The target is the type II toxin-antitoxin system RelE/ParE family toxin from Actinospica.

Target sequence: MPRHKDKETDEEQRRTYWIDWKPAAIDAATLLYREDKLGAQLVLTAVYELGDNPRPGNSANLGRGGLRRLLLGYYRVLYKVSEKNATVTVIMVAKAPHPQ

Starting nanobody, numbered sequentially along the chain: QVQLVESGGGLVQAGDSLTLSCAASGRTSSIKSAGWFRQHPGKEREFVASIFILFDFPYYADSVKGRFTISRDDVKNMVYLQMNSLKPEDTAVYYCAALTEDRMSRRSENYDYWGQGTQVTVSS

Backbone model:
Amino acid sequence: MPRHKDKETDEEQRRTYWIDWKPAAIDAATLLYREDKLGAQLVLTAVYELGDNPRPGNSANLGRGGLRRLLLGYYRVLYKVSEKNATVTVIMVAKAPHPQ
Amino acid sequence: QVQLVESGGGLVQAGDSLTLSCAASGRTSSIKSAGWFRQHPGKEREFVASIFILFDFPYYADSVKGRFTISRDDVKNMVYLQMNSLKPEDTAVYYCAALTEDRMSRRSENYDYWGQGTQVTVSS
Repeated sequence: MPRHKDKETDEEQRRTYWIDWKPAAIDAATLLYREDKLGAQLVLTAVYELGDNPRPGNSANLGRGGLRRLLLGYYRVLYKVSEKNATVTVIMVAKAPHPQ
Repeated sequence: QVQLVESGGGLVQAGDSLTLSCAASGRTSSIKSAGWFRQHPGKEREFVASIFILFDFPYYADSVKGRFTISRDDVKNMVYLQMNSLKPEDTAVYYCAALTEDRMSRRSENYDYWGQGTQVTVSS
């Protein structure tokens, strides 16, 4: 990884975030992939897009520390945004038993 | 150490198809994601496509979605980019890149290993 900072124009630079995964979230996504592959692909797509837009309209702030919840039909993604580290950390992936 | 070598670039006409190949060698089992970036003259590298290997999950830049397909062959340690319906604006140097951590990124500075690049030129 380069340590030298390239010149950037502040007003034109959009921030891009790492997508990091807690081990429990990897386990949950693996289980979802086995049981509901198309749903897992939908979730993975939406999670990947958080790297460009960590606070989309279908996401709600859940309180302090950058904790947020992404709603995708039956699927829920709990994640955290760290501005200091430019990182989105996926904490939990779940499928609701019934639509609400 | 991982080494990446691209091939398959060339000069084609608009509407043509082309397949790029990326041969991986070295500690290839350490690769967790593989992707393709491209660099237009005078511009920064831009994201084209990636695959998160654990879930066999491909993801594409909007500008290539529906036209390009990323795939891999684990036996041969190959990553491919099938490019269909090529346009002059697809003209660029194409780079294969790899990540060795379970992370996803569309930012070129976050990838650990890079190939030398292969030129694709699409004439009108």

All structures and effects on binding described here are computed predictions, not measurements.

## Mutant 1: R106S and N110Y

With R106S and N110Y in the binder's CDR3, predicted affinity decreases. In the starting design, R106 lies against target Y48 and forms a salt bridge with target D52, while N110 rests on target W18. Serine cannot supply that charge pairing, but the mutant has no reliable pose, so its contacts are unknown. The starting design remains the current lead.

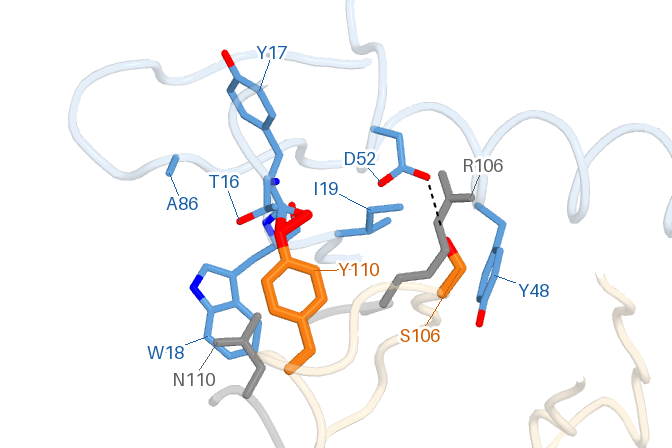
R106S and N110Y near target W18, Y48 and D52, with old side chains in gray, new ones in orange and target residues in blue. Only one of the repeated predictions is pictured each time, with dashes for its possible hydrogen bonds; the discussion ignores those that don't recur across predictions.

## Mutant 2: Y59L and M104I

Combining Y59L in CDR2 with M104I in CDR3 is expected to give a weaker binder. Y59 contacts target T45 and Y48 and hydrogen-bonds to E49, which a leucine side chain cannot do. M104 sits against target I19, W21 and Y48, with a backbone hydrogen bond to I19. The mutant cannot be placed confidently, and either substitution could be responsible.

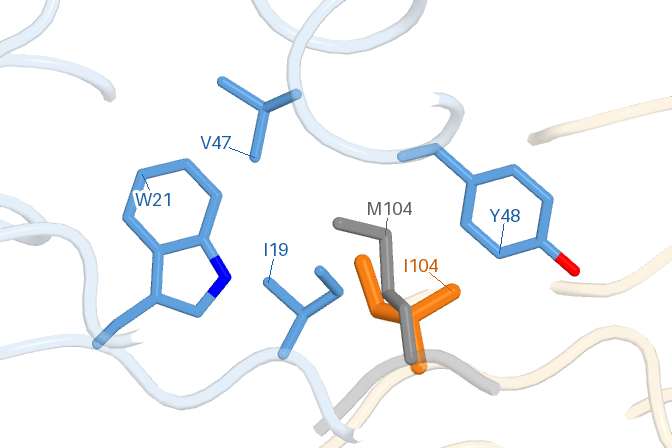
M104I beside target I19, W21 and Y48.

## Mutant 3: Y59K and S105R

Predicted affinity falls with Y59K and S105R. Lysine could in principle pair with target E49, but it lacks the ring that Y59 lays on T45 and Y48. Arginine may be too bulky for S105's place, against target W18 with a backbone hydrogen bond to Y48. No dependable pose is available to check either idea.

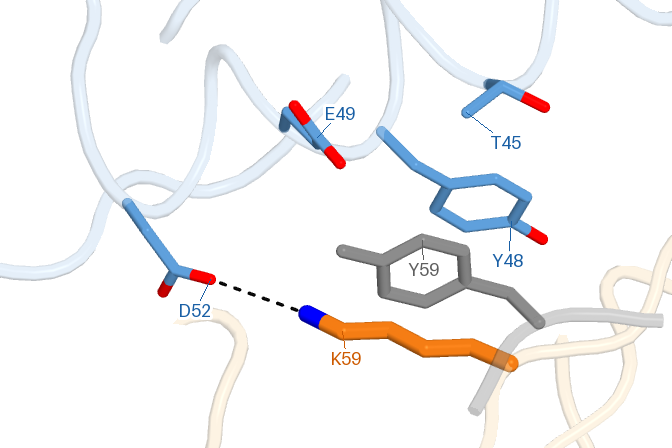
Y59K near target T45, Y48 and E49.

## Mutant 4: D102Y and R107N

The CDR3 pair D102Y and R107N is expected to make a much stronger binder. D102 only grazes target I19 and W21, whereas Y102 forms a backbone-to-backbone hydrogen bond with W21 and packs against helix residue I26. Binder F52 now reaches I26 too, while N107 gives up the hydrogen bond and packing that R107 has with target T16. Better burial of I26 plausibly explains the gain, although the substitutions are not separated here. This mutant becomes the current lead.

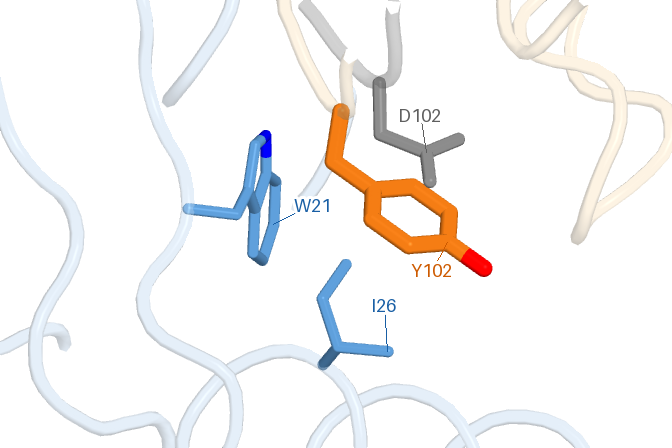
D102Y beside target W21 and I26.

## Mutant 5: R103F and N110W

R103F with N110W sharply decreases predicted affinity. Both original residues lean on target W18, and R103's initial salt bridge with target D20 is already absent in the current lead. Two large aromatic side chains may crowd W18, though the mutant's pose is too uncertain to show this.

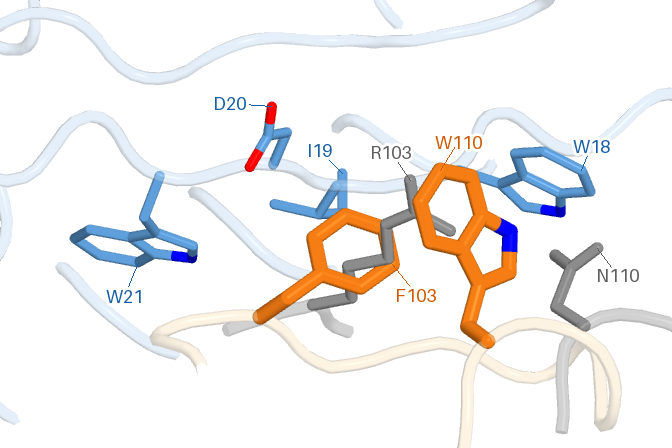
R103F and N110W near target W18 and D20.

## Mutant 6: F57Q and Y102D

F57Q in CDR2, together with the reversion Y102D, is expected to give a far weaker binder. F57 covers target Q41, L44 and T45, but Q57 keeps only L44. D102 retains the backbone bond to target W21, yet neither it nor binder F52 packs on I26. The loss of nonpolar packing at both sites probably outweighs the surviving bond.

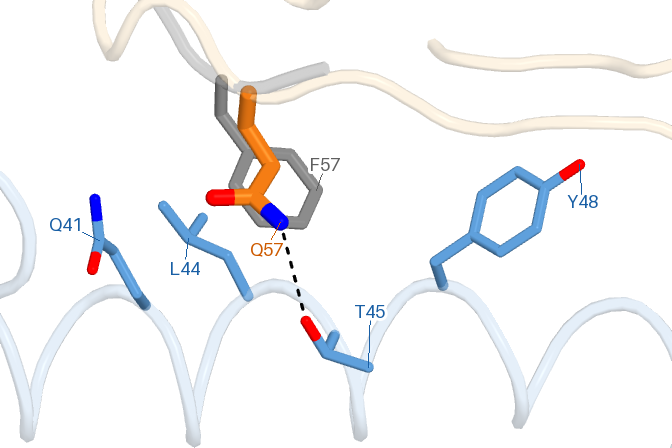
F57Q beside target Q41, L44 and T45.

## Mutant 7: L54I and R103I

Predicted affinity increases with L54I in CDR2 and R103I in CDR3. Like the leucine before it, I54 merely brushes target I26 and T30. I103 keeps the contact with target W18, whose ring may suit a compact nonpolar neighbour better than an unpaired charge. Target Y48 gains packing from binder F57 but loses that of R106, along with hydrogen bonds from S50 and the S105 backbone. These mixed changes do not clearly explain the gain. Both substitutions join the current lead.

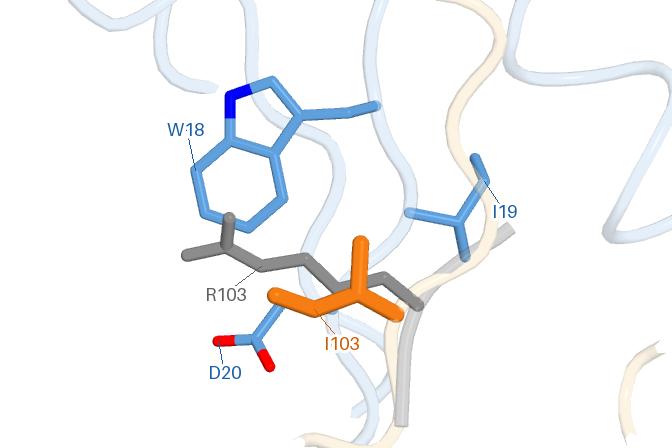
R103I next to target W18 and D20.

## Mutant 8: F55L and R106L

The mutant carrying F55L and R106L is expected to be a much weaker binder. F55, in CDR2, nestles among target A29, T30, Y33 and L44, and makes a backbone hydrogen bond to Y33. Leucine offers less surface there, and at 106 it cannot form the salt bridge with target D52. Either could matter, as no trustworthy pose emerges.

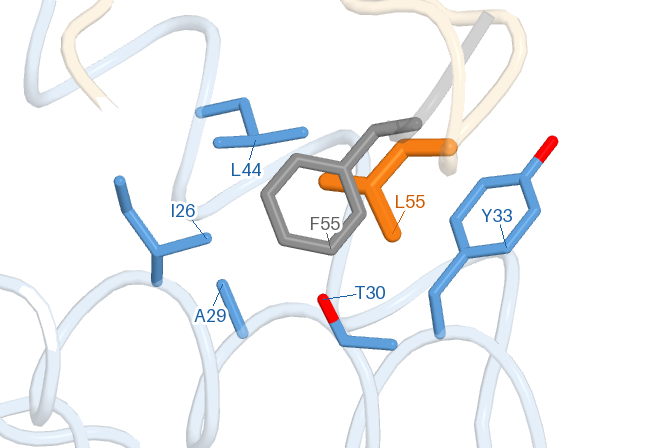
F55L among target A29, T30, Y33 and L44.

## Mutant 9: Y102Q and R106T

Y102Q plus R106T brings a large drop in predicted affinity. The pair removes both the ring that covers target I26 and the charge that meets target D52. The model cannot settle on a pose, and the two effects cannot be told apart.

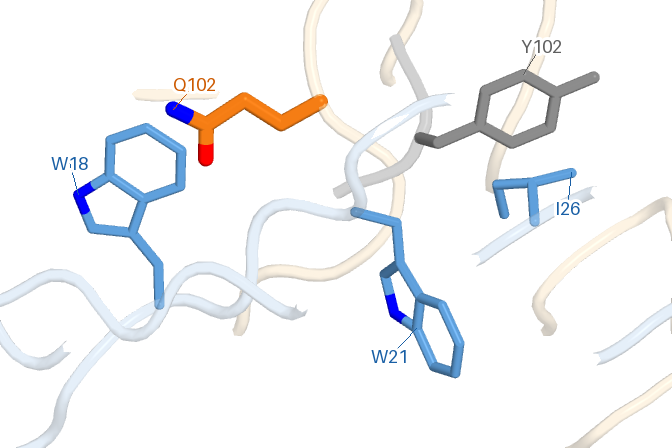
Y102Q, overlaid on the earlier design's pose, near target W21 and I26.

## Mutant 10: I54A and N110G

With I54A and N110G, predicted affinity decreases steeply. I54 has only marginal contact with target I26 and T30, while N110 packs against target W18. Glycine removes that side chain and may loosen CDR3, but this is conjecture without a confident pose.

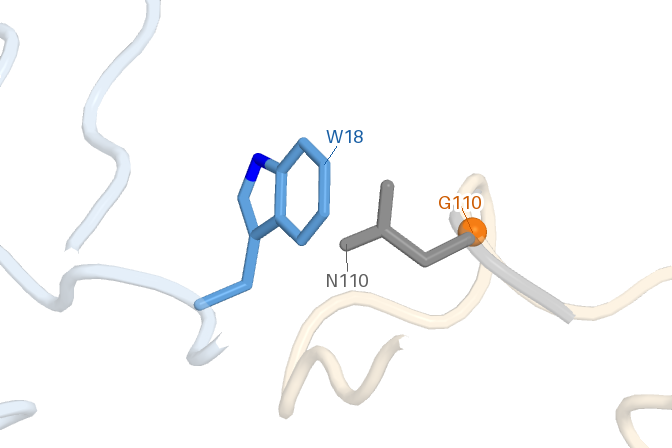
N110G, overlaid on the earlier design's pose, beside target W18.

## Mutant 11: F52E

F52E in CDR2 is expected to give a far weaker binder. F52 packs against target W21 and I26, a nonpolar patch where burying a carboxylate would probably be costly. The mutant has no well-defined placement on the target.

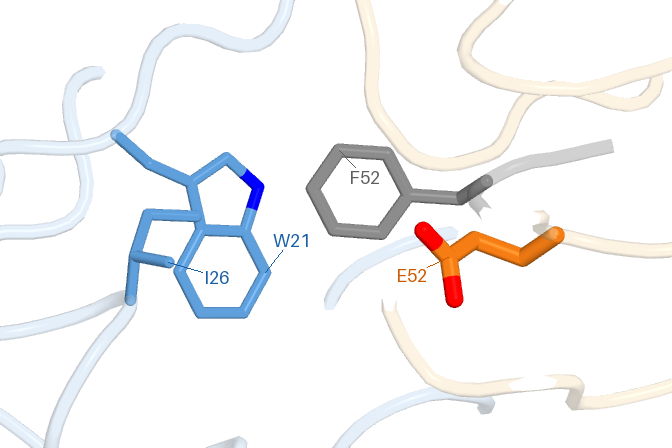
F52E near target W21 and I26.

## Mutant 12: F52L

F52L greatly decreases predicted affinity, again leaving no reliable pose. Leucine is nonpolar, so charge cannot be the whole explanation at this position. Taken together, the two mutants suggest that target W21 and I26 need the size or flat shape of the phenyl ring.

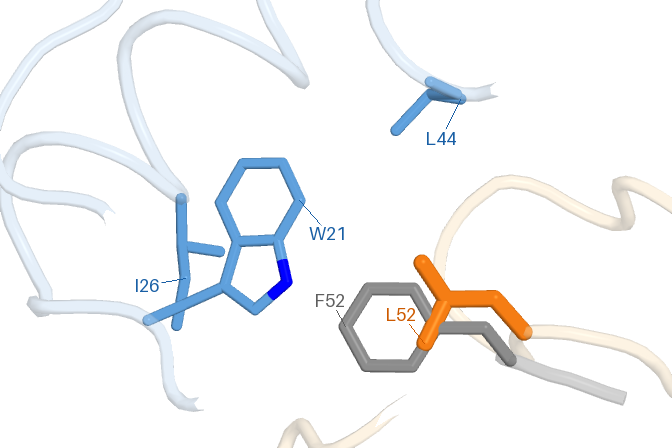
F52L near target W21, I26 and L44.

## Mutant 13: L99I and Y102G

The CDR3 substitutions L99I and Y102G are expected to produce a much weaker binder. L99 has no persistent target contact in the current lead, whereas Y102 covers target I26 and bonds to the W21 backbone. Losing the tyrosine is the likelier cause, though the mutant's pose is unresolved.

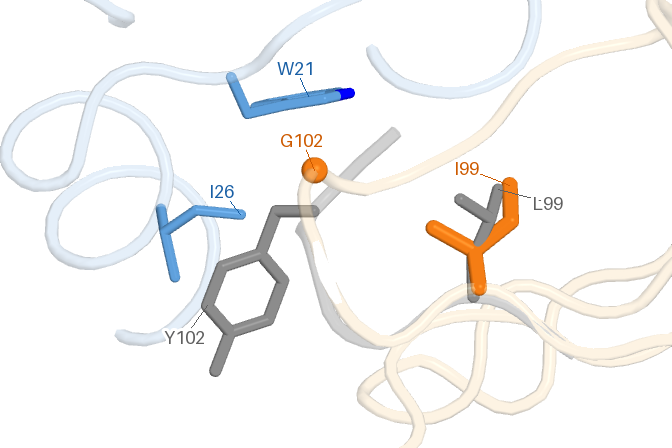
Y102G and L99I, overlaid on the earlier design's pose, with target W21 and I26.

## Mutant 14: M104V

Predicted affinity rises with M104V. Valine keeps the backbone bond to target I19 and the packing on I19 and Y48, but no longer reaches W21. Elsewhere, binder F52 gains target L44, R106 hydrogen-bonds to Y48, and F57 trades T45 and Y48 for Q41. The smaller side chain may let its neighbours settle more favorably; isoleucine, tried only alongside Y59L, offers no clean comparison. V104 is carried into the current lead.

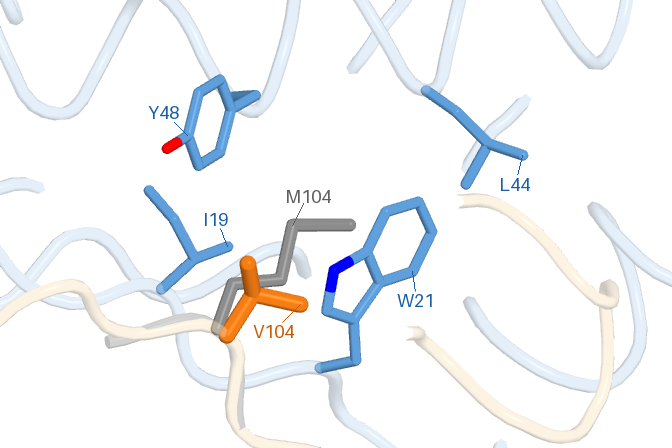
M104V among target I19, W21, L44 and Y48.

## Mutant 15: Y102L

Y102L is expected to be a far weaker binder. Leucine could in principle keep both the backbone bond to target W21 and nonpolar contact with I26, yet the mutant cannot be positioned with confidence. As the only change, it shows that the model depends on the tyrosine, probably for its broad ring.

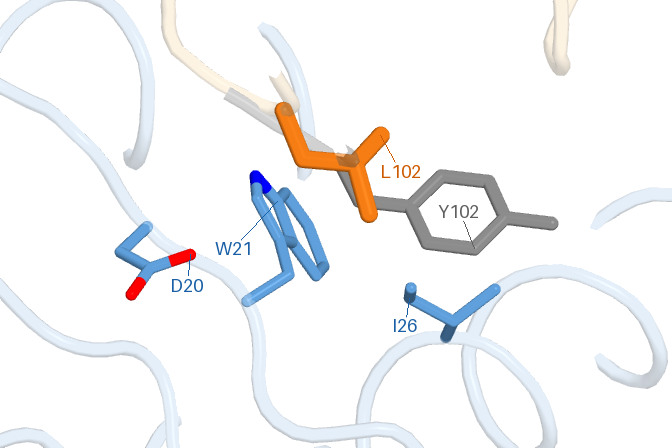
Y102L near target D20, W21 and I26.

## Mutant 16: L99I and T100V

L99I with T100V increases predicted affinity. Neither CDR3 position makes lasting contact with the target before or after, so the contacts do not explain the result. An effect on the loop's own shape is possible. The pair is kept in the current lead.

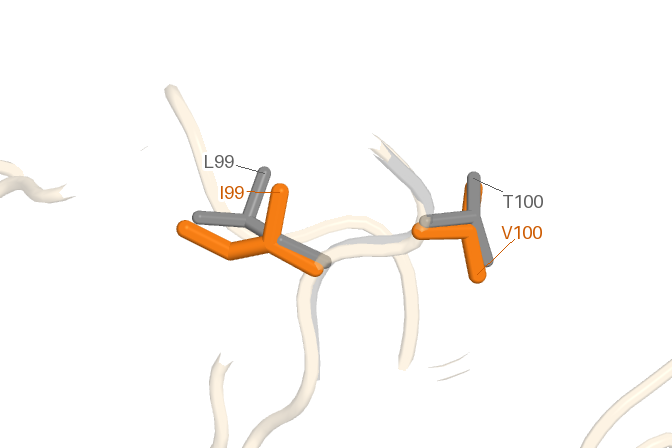
L99I and T100V, with no target residue close enough to be drawn.

## Mutant 17: F57L

With F57L, predicted affinity drops sharply. F57 lies on target Q41 and L44, and the leucine mutant lacks a dependable pose. Along with the reduced packing of Q57 in mutant 6, this suggests that the helix face favors an aromatic ring.

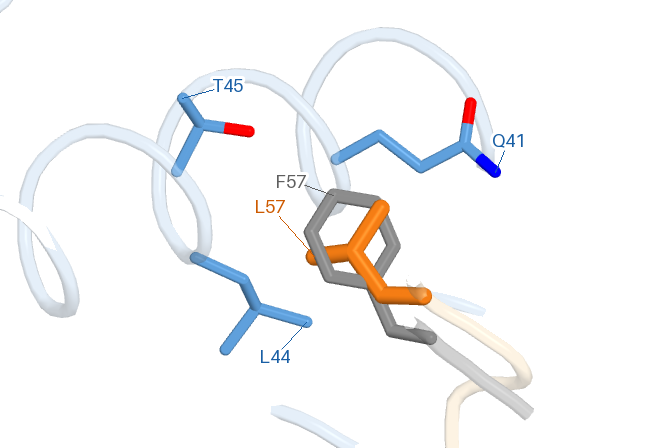
F57L beside target Q41, L44 and T45.

## Mutant 18: Y102N and N110V

Y102N and N110V together are expected to give a much weaker binder. N102 keeps the backbone bond to target W21 and still touches I26. V110 stays on target W18 and adds packing and a backbone hydrogen bond with target R3. However, the pose shifts and binder V104 loses its packing on target I19. The new contacts apparently do not compensate, and neither substitution can be singled out.

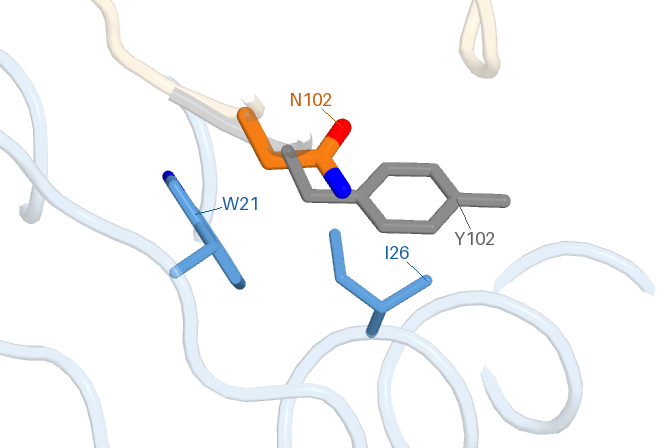
Y102N beside target W21 and I26.

## Overall lead

The best design is mutant 16, which carries L54I, L99I, T100V, D102Y, R103I, M104V and R107N. Its interface is modelled with confidence, and it is expected to be a much stronger binder than the starting nanobody.

Final sequence: QVQLVESGGGLVQAGDSLTLSCAASGRTSSIKSAGWFRQHPGKEREFVASIFIIFDFPYYADSVKGRFTISRDDVKNMVYLQMNSLKPEDTAVYYCAAIVEYIVSRNSENYDYWGQGTQVTVSS

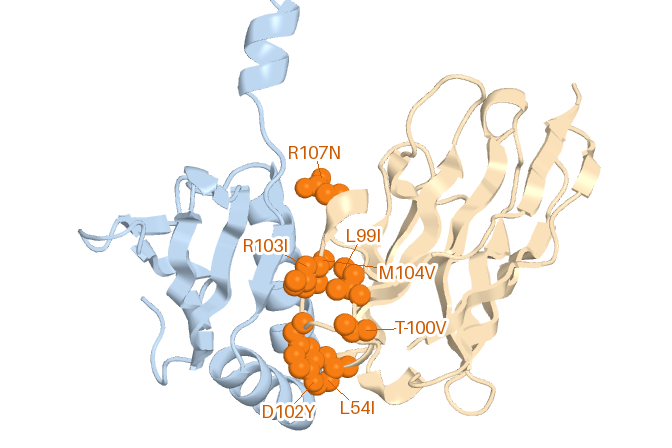
The final complex, with the target in pale blue, the binder in pale orange and the side chains that differ from the start as orange spheres.

## What the predictions favor

Against the target's helices, the predictions favor aromatic binder residues: F52 on W21 and L44, F57 on Q41 and L44, and Y102 on I26. Leucine at any one of these positions greatly lowers predicted affinity. F55, among target A29, T30, Y33 and L44, and Y59, on Y48 with a hydrogen bond to the L44 backbone, also appear worth keeping, though both were replaced only in pairs.

Along the target's strand, CDR3 makes backbone hydrogen bonds from Y102 to W21 and from V104 to I19. Compact side chains are favored here, with V104 on target I19 and Y48, and I103 and N110 on W18. Binder R106 supplies a positive charge for target D52 and also contacts Y48. Every mutant replacing R106 or N110 has lower predicted affinity, although each carries a second substitution.

The predictions argue against shrinking the aromatic residues, placing charge on the W21 and I26 patch, removing the partner of D52, or crowding W18 with two large rings.